# A helical minibinder against single-stranded DNA-binding protein

The site on single-stranded DNA-binding protein posed a problem of mixed chemistry. Its β-strands displayed aromatic and aliphatic side chains among charged and polar ones, so a binder had to cover nonpolar surface while compensating the polar groups that it shielded from water. All structures and outcomes described here were computed, and none was measured in an assay.

Target sequence: MNKVILVGRLAQDPEVRYTQTGKAVASFNLAVNRYVSQGQQQTDFIPIVAWERLAETCGNNLTKGQRILVEGRLQIRSYETADGQKRRVAEVVALSIEFLERKQTAAAGGGSGSSFDVSSIGSDVFPPEEEIPF

Starting binder sequence: SDEEDDEEEILKIQIELMERMLEELQERLERARPAAPSASSPAAGSGLYEEIREIEEQIRQVAEMMAAYRDEYEEYRRRRS

Modelled complex:
């Protein structure tokens, strides 16, 4: 099984083009925040590629800063440097994209919201992933 | 082959996206730096210095990603020529 599930925000509007074979392709980077030690936050930029109908959906419906869930597969490409060393590049090929509206305290109705506060979960430096850091 | 041409197009798109992303990060950094009270004493800073440090780390990440994609694109071109 090769499955990747990511939640993050678009670092830019998707770029949609058509290849020489006439297939639509959309590319963008997904900004995914993670907490490292001491409440520090680090942003990973993940290259996302979508094909054909999903590519058109991306171009028509997604803009910079939008929060999405990407379900896809990890693709590793190998290439060889001029001095003969093999290198690898990773990207995610999207299979589905779900638009997310992440409300503050979205758990208030479904969970015991008054006893659980998102701001108290363990980050005391910045709100997590509510805004694109750039 | 057709799959190789599709791969070349993806590489070109990503290089262009990363160039724009890097430009935006550099502009953000330039706006943040003049607001810093001192360039010689980062040890006392928090908040603003952390923002500058985060932007610089993001610039390094994007620059490294872009360099890898450019290197792959050039190798792709060498194989096809």
């Amino acid at each position: 099984m090769n499955k990747v599930i990511l939640v993050g925000r678009l670092a830019q509007d998707p770029e949609v083009r058509y290849t020489q074979t006439g297939k639509a392709v959309a590319s963008f980077n997904l900004a995914v925040n993670r907490y490292v030690s001491q409440g520090q936050q680090q942003t990973d930029f993940i290259p996302i590629v979508a094909w054909e109908r999903l590519a058109e959906t991306c171009g028509n419906n997604l803009t910079k800063g939008q929060r999405i869930l990407v379900e896809g597969r990890l693709q590793i490409r190998s290439y060889e440097t001029a001095d003969g060393q093999k290198r690898r590049v990773a990207e995610v090929v999207a299979l589905s994209i779900e638009f997310l509206e992440r409300k503050q305290t979205a758990a208030a109705g479904g969970g015991s919201g008054s006893s659980f506060d998102v701001s108290s979960i363990g980050s005391d430096v910045f709100p997590p992933e509510e805004e694109i850091p750039f | 082959s057709d799959e190789e041409d599709d791969e070349e197009e993806i590489l070109k798109i990503q290089i262009e996206l990363m160039e724009r992303m890097l430009e935006e990060l550099q502009e953000r950094l330039e706006r943040a730096r003049p607001a810093a009270p001192s360039a010689s004493s980062p040890a006392a800073g928090s908040g603003l210095y952390e923002e500058i440090r985060e932007i610089e780390e993001q610039i390094r990440q994007v620059a490294e990603m872009m360099a890898a994609y450019r290197d792959e694109y050039e190798e792709y071109r060498r194989r096809r020529s």

The binder laid two helices across this surface. Helix 1 ran past target E15, R17, S27 and V49, while helix 2 covered target F45 and reached R77 and Y79. Each variant was built on, and compared with, the current lead, meaning the best design up to that point.

## 1. I13H and R78Y

In silico, I13H with R78Y lowered the expected affinity. Binder H13 met the same target residues as isoleucine, E15, R17 and S27, although its flat, polar ring may have fitted them less well. In helix 2, binder Y78 lost arginine's faint contact with target E80, T81 and A82. Either replacement could have been responsible, and the starting design remained the current lead.

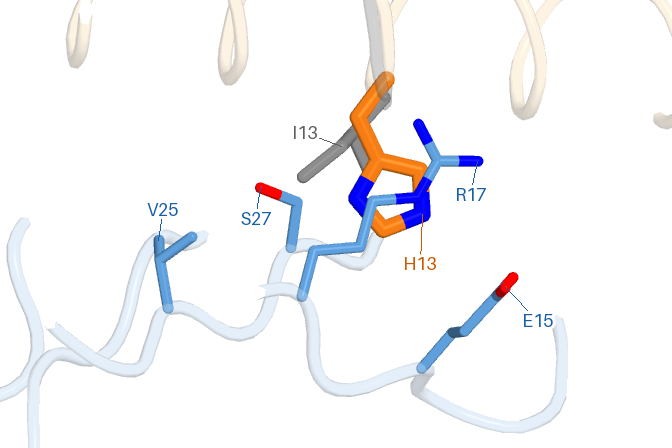
I13H, with the old side chain in gray, the new one in orange, and target E15, R17, V25 and S27 in blue. The close-ups each come from a single predicted structure, whose polar contacts are dashed; the text follows the consensus of the predictions, so the two can differ.

## 2. E9V and Q58M

Our calculations indicated that E9V with Q58M favored complex formation. In helix 1, binder V9 exchanged a salt bridge to target R17 for packing against R17, T19 and V25. In helix 2, binder M58 kept glutamine's contact with target F45 and added T43 and P133. Both replacements plausibly buried more nonpolar surface at a smaller cost in displaced water, though their contributions were not separated. Both were carried forward.

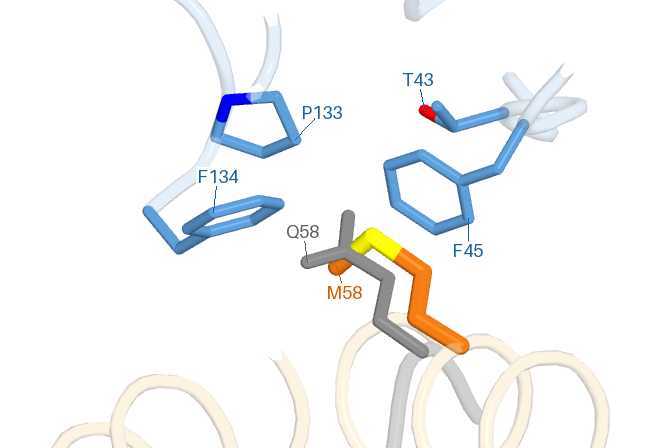
Q58M beside target T43, F45, P133 and F134.

## 3. M18N and E54N

With M18N and E54N, predicted binding was essentially unaffected. Binder N18 turned a marginal contact with target N29 into a hydrogen bond, but binder Q14 lost its own bond to that residue, suggesting an even exchange. Binder position 54 only grazed target Q41, whether as acid or amide. Neither replacement was kept.

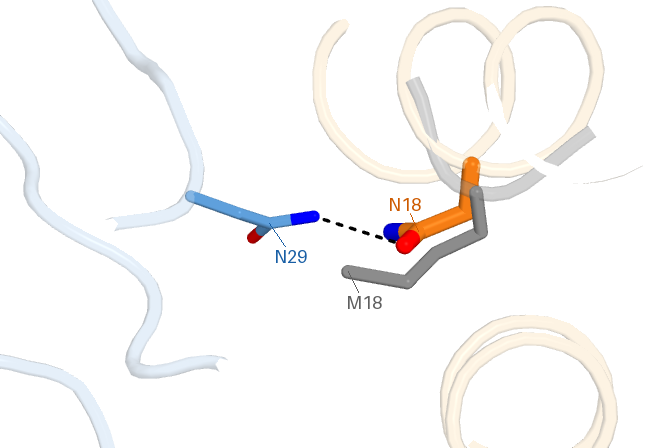
M18N beside target N29.

## 4. E7Q and Q14L

The computed outcome of E7Q with Q14L was a large loss of binding. Binder Q14, in helix 1, had hydrogen-bonded to target S27 and N29, whereas leucine rested against V49. Binder Q7 gained a hydrogen bond to target R77 where glutamate had made no lasting contact. A likely explanation was that leucine left polar target groups without a partner, although the pair did not isolate this effect. The current lead stood.

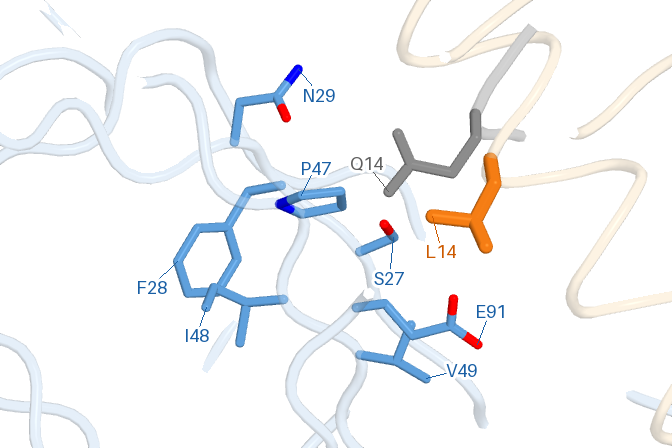
Q14L among target S27, N29, P47, V49 and E91.

## 5. Q14F and L25V

Where Q14F and L25V were made, predicted affinity fell steeply. Binder F14 lay against target S27, P47 and V49 but could not reproduce glutamine's hydrogen bonds, while binder V25 retained leucine's contact with target F134. Both an aliphatic and an aromatic residue at binder position 14 had now accompanied large losses, suggesting that nonpolar contact was a poor substitute for the amide. The variant was discarded.

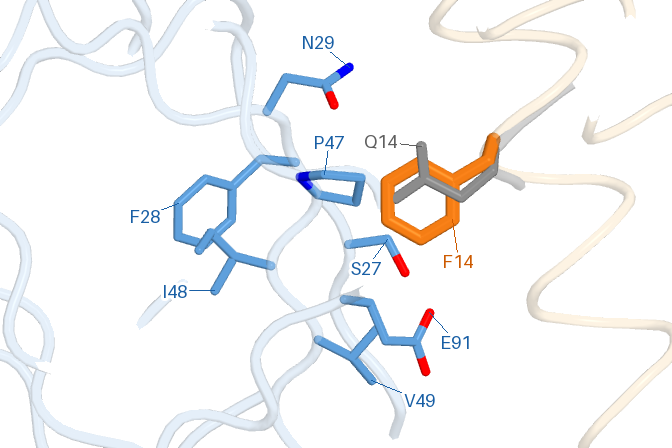
Q14F among target S27, N29, P47, V49 and E91.

## 6. I10L and M21L

In silico, I10L with M21L raised the expected affinity. Binder L10 stayed against target V49 but left W51, and binder L21 kept target A11 and F45 while leaving N29 and F134. These reduced contacts did not themselves explain the gain.

Elsewhere, binder Q14 switched its hydrogen bonds from target S27 and N29 to R77 and E91, and binder Q61 reached target D44. Leucine favors helical structure, and the pair may have seated helix 1 in a way that suited these polar neighbors. Both replacements joined the current lead.

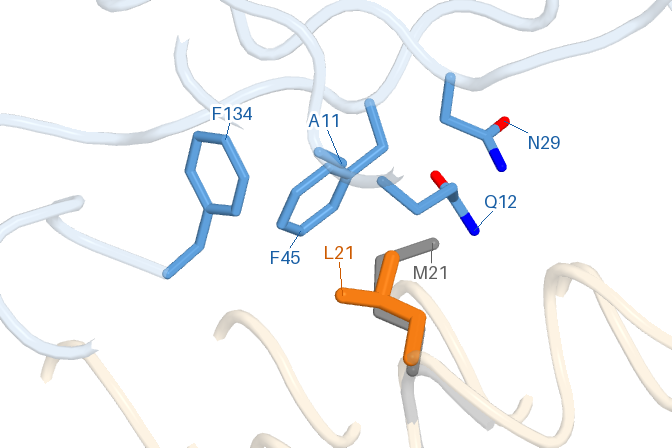
M21L near target A11, Q12, N29, F45 and F134.

## 7. L17I and L25V

Our calculations indicated that L17I with L25V was neutral toward complex formation. Binder I17 preserved a backbone hydrogen bond with target Q12 and contacts with E15, S27 and F28. Binder V25 reached target F134, which leucine no longer touched consistently. The pair was not retained, but tolerance of L25V here pointed toward Q14F as the costly part of variant 5.

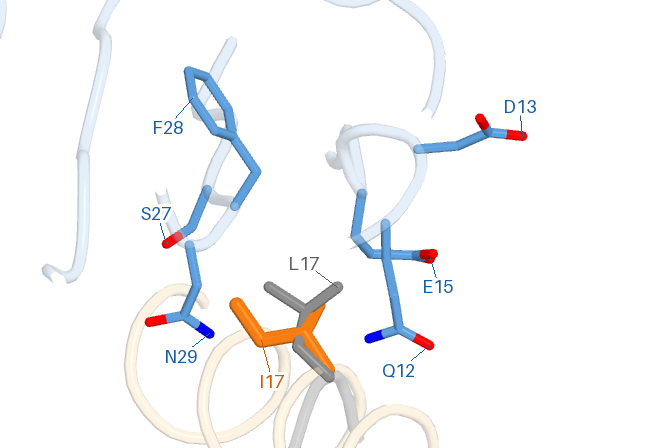
L17I beside target Q12, E15, S27 and F28.

## 8. M18N and E54N

When M18N and E54N were repeated on the newer lead, modelled binding was unaffected. Binder N18 replaced methionine's packing against target N29 with a hydrogen bond, and binder N54 remained at the fringe of target Q41. The new bond may only have repaid the cost of removing an amide from water. The current lead was unchanged.

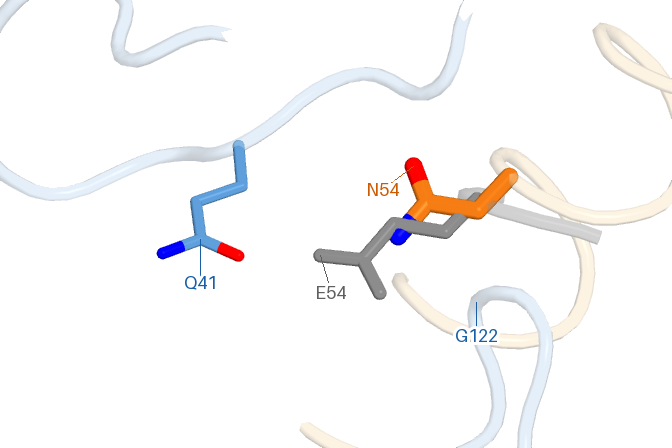
E54N with target Q41 and G122.

## 9. D5M and E72D

The predicted outcome of D5M with E72D was a loss of binding. Binder M5 still touched target Q20 but lost aspartate's hydrogen bond to its backbone. Binder D72 kept the salt bridge to target R77 and the contact with Y79, while binder Q14 lost its bonds to target R77 and E91. The shorter acid may have disturbed this shared polar network, or the missing backbone bond may have mattered. Neither replacement was adopted.

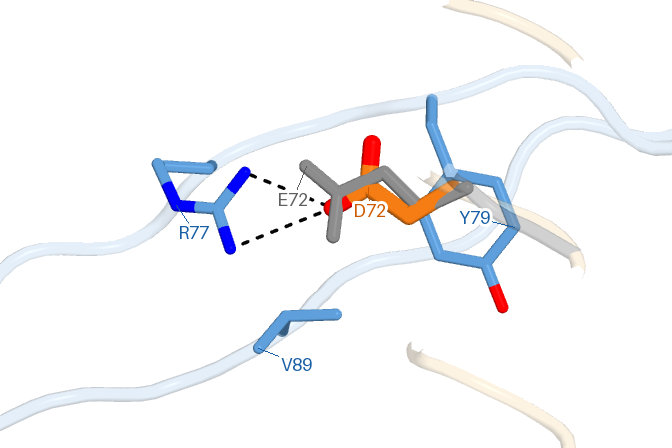
E72D beside target R77, Y79 and V89.

## 10. I13K and E75K

Where I13K and E75K were made, computed affinity dropped sharply. Binder K13 formed a salt bridge with target E15 but gave up isoleucine's packing across E15, R17 and S27. Binder E16 also lost its salt bridge to target R17, and binder Q14 shifted to target F28 and N29. In helix 2, binder K75 scarcely reached target Y79, against which glutamate had rested. Lost packing and added positive charge near target R17 plausibly outweighed the new ion pair, and the variant was rejected.

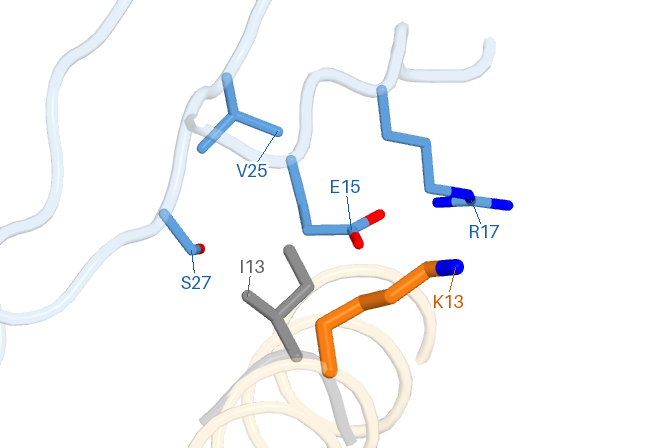
I13K among target E15, R17, V25 and S27.

## 11. D5N and Q61Y

In silico, D5N with Q61Y lowered the expected affinity. Binder N5 preserved aspartate's interactions with target Q20. Binder Q61 had hydrogen-bonded to the backbone of target T43 and F45, but tyrosine kept only the F45 bond, and binder M65 lost contact with target F45 and P47. An amide can both donate to and accept from an exposed strand backbone, whereas the bulky ring may have crowded helix 2. The current lead stayed in place.

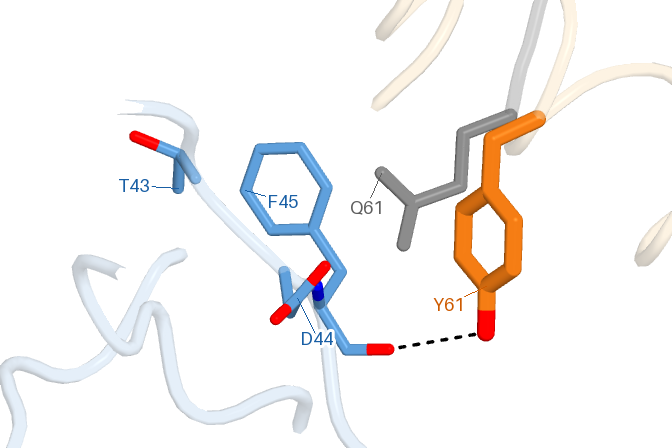
Q61Y alongside target T43, D44 and F45.

## 12. R28Q and E54N

Our calculations indicated that R28Q with E54N neither favored nor disfavored complex formation. Binder R28 had only brushed target F116, whereas glutamine hydrogen-bonded to the backbone of target F116 and V118 and touched D117. Binder N54 stayed marginal to target Q41. The added contacts lay toward the target's C-terminus, where flexibility may have limited their value. Both replacements were set aside.

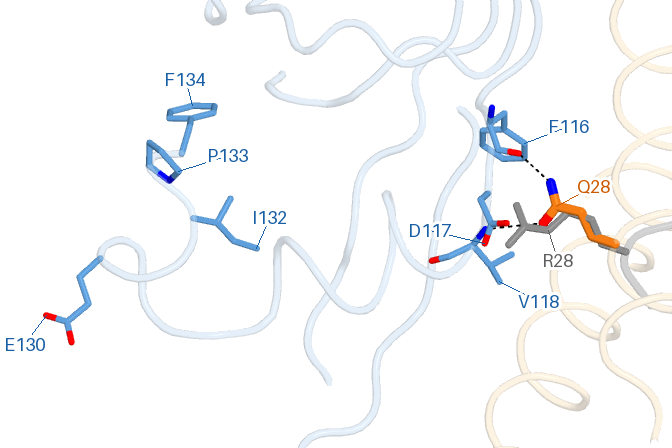
R28Q near target F116, D117, V118 and F134.

## 13. L17I and M18N

With L17I and M18N together, predicted binding held steady. Binder I17 retained leucine's contacts with target Q12, E15, S27 and F28, and binder N18 again traded packing for a hydrogen bond to target N29. These neighboring helix 1 replacements had each been tolerated with other partners. Combining them revealed no advantage, and neither was kept.

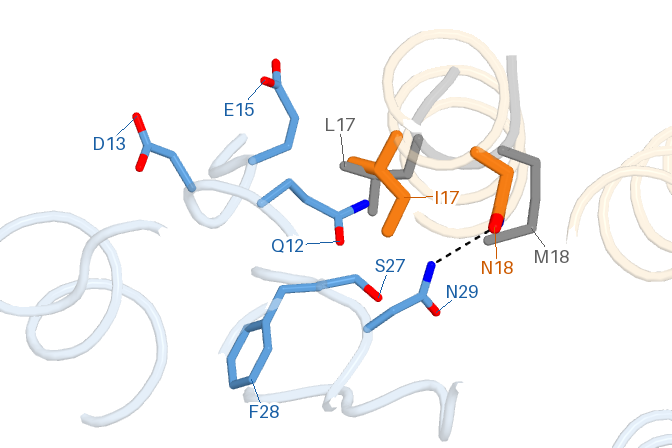
L17I and M18N with target Q12, E15, S27, F28 and N29.

## 14. D5N and E54Q

The computed outcome of D5N with E54Q was no real change in binding. Binder N5 maintained the hydrogen bond to the backbone of target Q20, and binder Q54 made only glancing contact with target Q41 and F126. The variant was not carried forward, but it suggested that binder position 5 needed no charge and that Q61Y had driven the loss in variant 11.

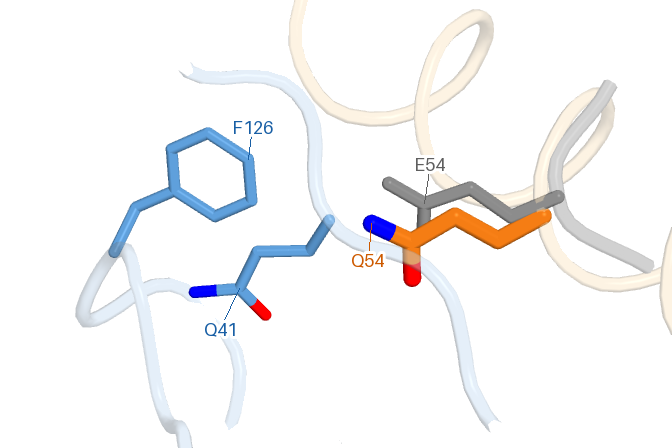
E54Q with target Q41 and F126.

## 15. E54N and M65F

Where E54N and M65F were made, modelled affinity was preserved. Binder M65 had spanned target F45 and P47, whereas phenylalanine met only P47, and binder N54 remained peripheral. Aromatic rings often sit well against proline, which may have offset the missing contact. The current lead was retained.

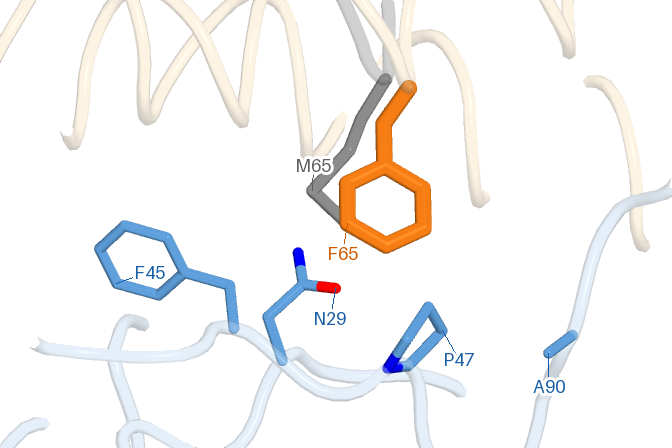
M65F among target N29, F45, P47 and A90.

## 16. R20K and L25I

In silico, R20K with L25I did not alter the expected affinity. Binder K20 conserved both the positive charge and the salt bridge to target E15. Binder I25 reached target F45 and F134, where leucine had lacked a stable partner, but this extra nonpolar contact brought no evident benefit. Neither replacement was taken up.

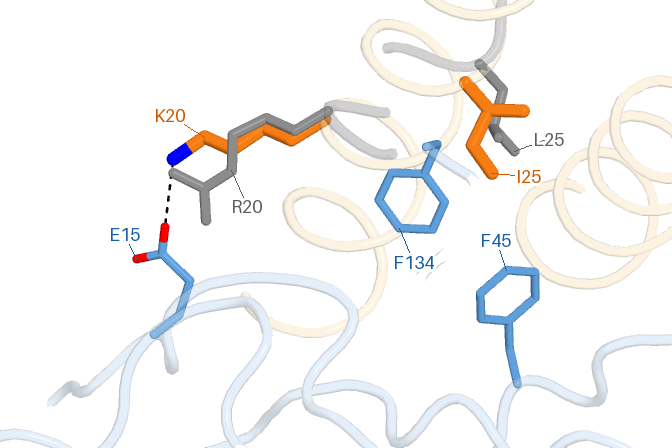
R20K and L25I with target E15, F45 and F134.

## 17. L17A and M18K

Our calculations indicated that L17A with M18K was neutral toward complex formation. Binder A17 kept the backbone hydrogen bond with target Q12 but lost leucine's side-chain packing, while binder K18 lay against target N29 as methionine had. New contacts, including binder L10 with target W51 and binder I13 with target V16, may have compensated for the smaller residue. The current lead remained as before.

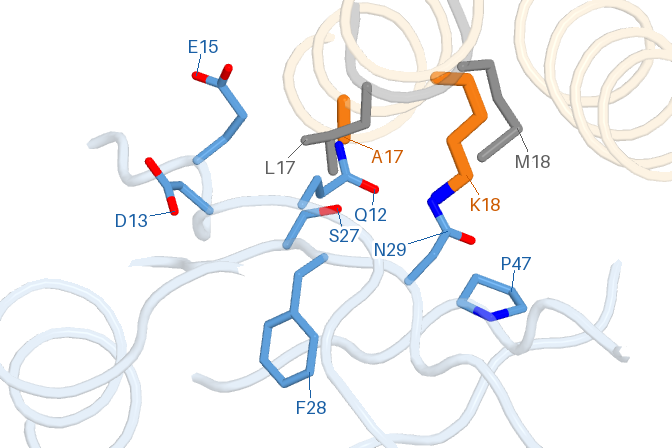
L17A and M18K with target Q12, E15, S27, F28 and N29.

## 18. R20I and A68Q

With R20I and A68Q, computed binding was about the same. Binder I20 lost the salt bridge to target E15 and only skimmed that residue and Q12. Binder Q68 kept alanine's backbone hydrogen bond with target Y79. The salt bridge therefore appeared dispensable, although new bonds from binder E4 and D6 to target Q20 and T19, respectively, could have masked a cost. The pair was not adopted.

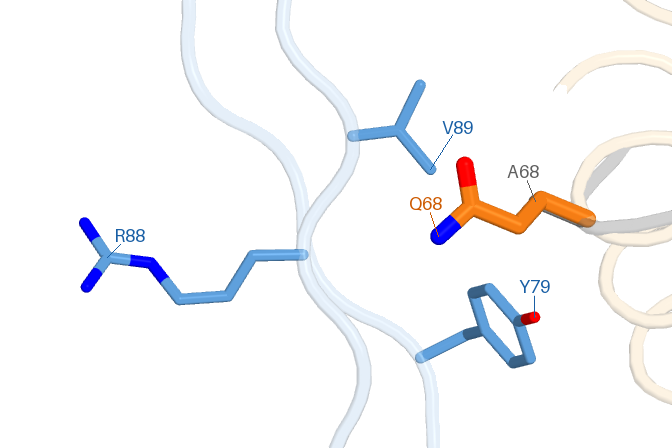
A68Q beside target Y79, R88 and V89.

## 19. E75D and R78L

The predicted outcome of E75D with R78L was no appreciable change in binding. Binder D75 stayed against target Y79 and also met E80, while binder L78 lost arginine's contact with target A82. Neither was kept. Because removing binder R78 was tolerated here, I13H became the likelier cause of the loss in variant 1, though an effect specific to tyrosine remained possible.

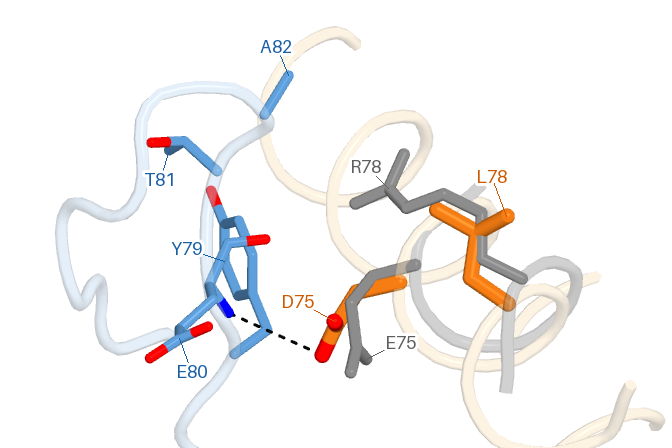
E75D and R78L with target Y79, E80, T81 and A82.

## The resulting design and the preferences of the site

The best design overall was variant 6, which carried E9V, I10L, M21L and Q58M. Its interface was modelled with confidence, and it was predicted to bind better than the starting design.

Final binder sequence: SDEEDDEEVLLKIQIELMERLLEELQERLERARPAAPSASSPAAGSGLYEEIREIEEMIRQVAEMMAAYRDEYEEYRRRRS

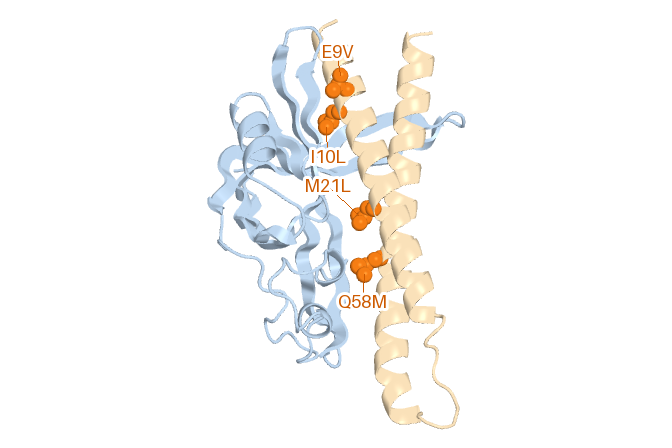
The final complex, with the target in pale blue, the binder in pale orange, and side chains that differ from the start as orange spheres.

The predictions favored moderately sized nonpolar side chains set around well-placed polar ones. On helix 1, this meant binder V9 against target R17, binder L10 against target V49, binder I13 across target E15, R17 and S27, and binder L21 against target A11 and F45. On helix 2, binder M58 joined V62 and M65 around target F45. The favored polar groups were binder Q14, bonding to target R77 and E91, and binder Q61, bonding to the backbone of target T43 and F45. Less certainly, the predictions also preferred a full-length glutamate at binder position 72, an acid at 75 and a hydrogen-bonding residue at 5.

The predictions disfavored variants with leucine or phenylalanine at binder position 14, histidine or lysine at 13, or tyrosine at 61, although each attribution was an inference from paired replacements. Binder positions 17, 18, 20, 25, 28, 54, 65 and 68 tolerated change, and extra contacts there brought no predicted gain. The favored binder thus covered the strand surface with nonpolar side chains while keeping its own Q14 and Q61 hydrogen-bonded to the target.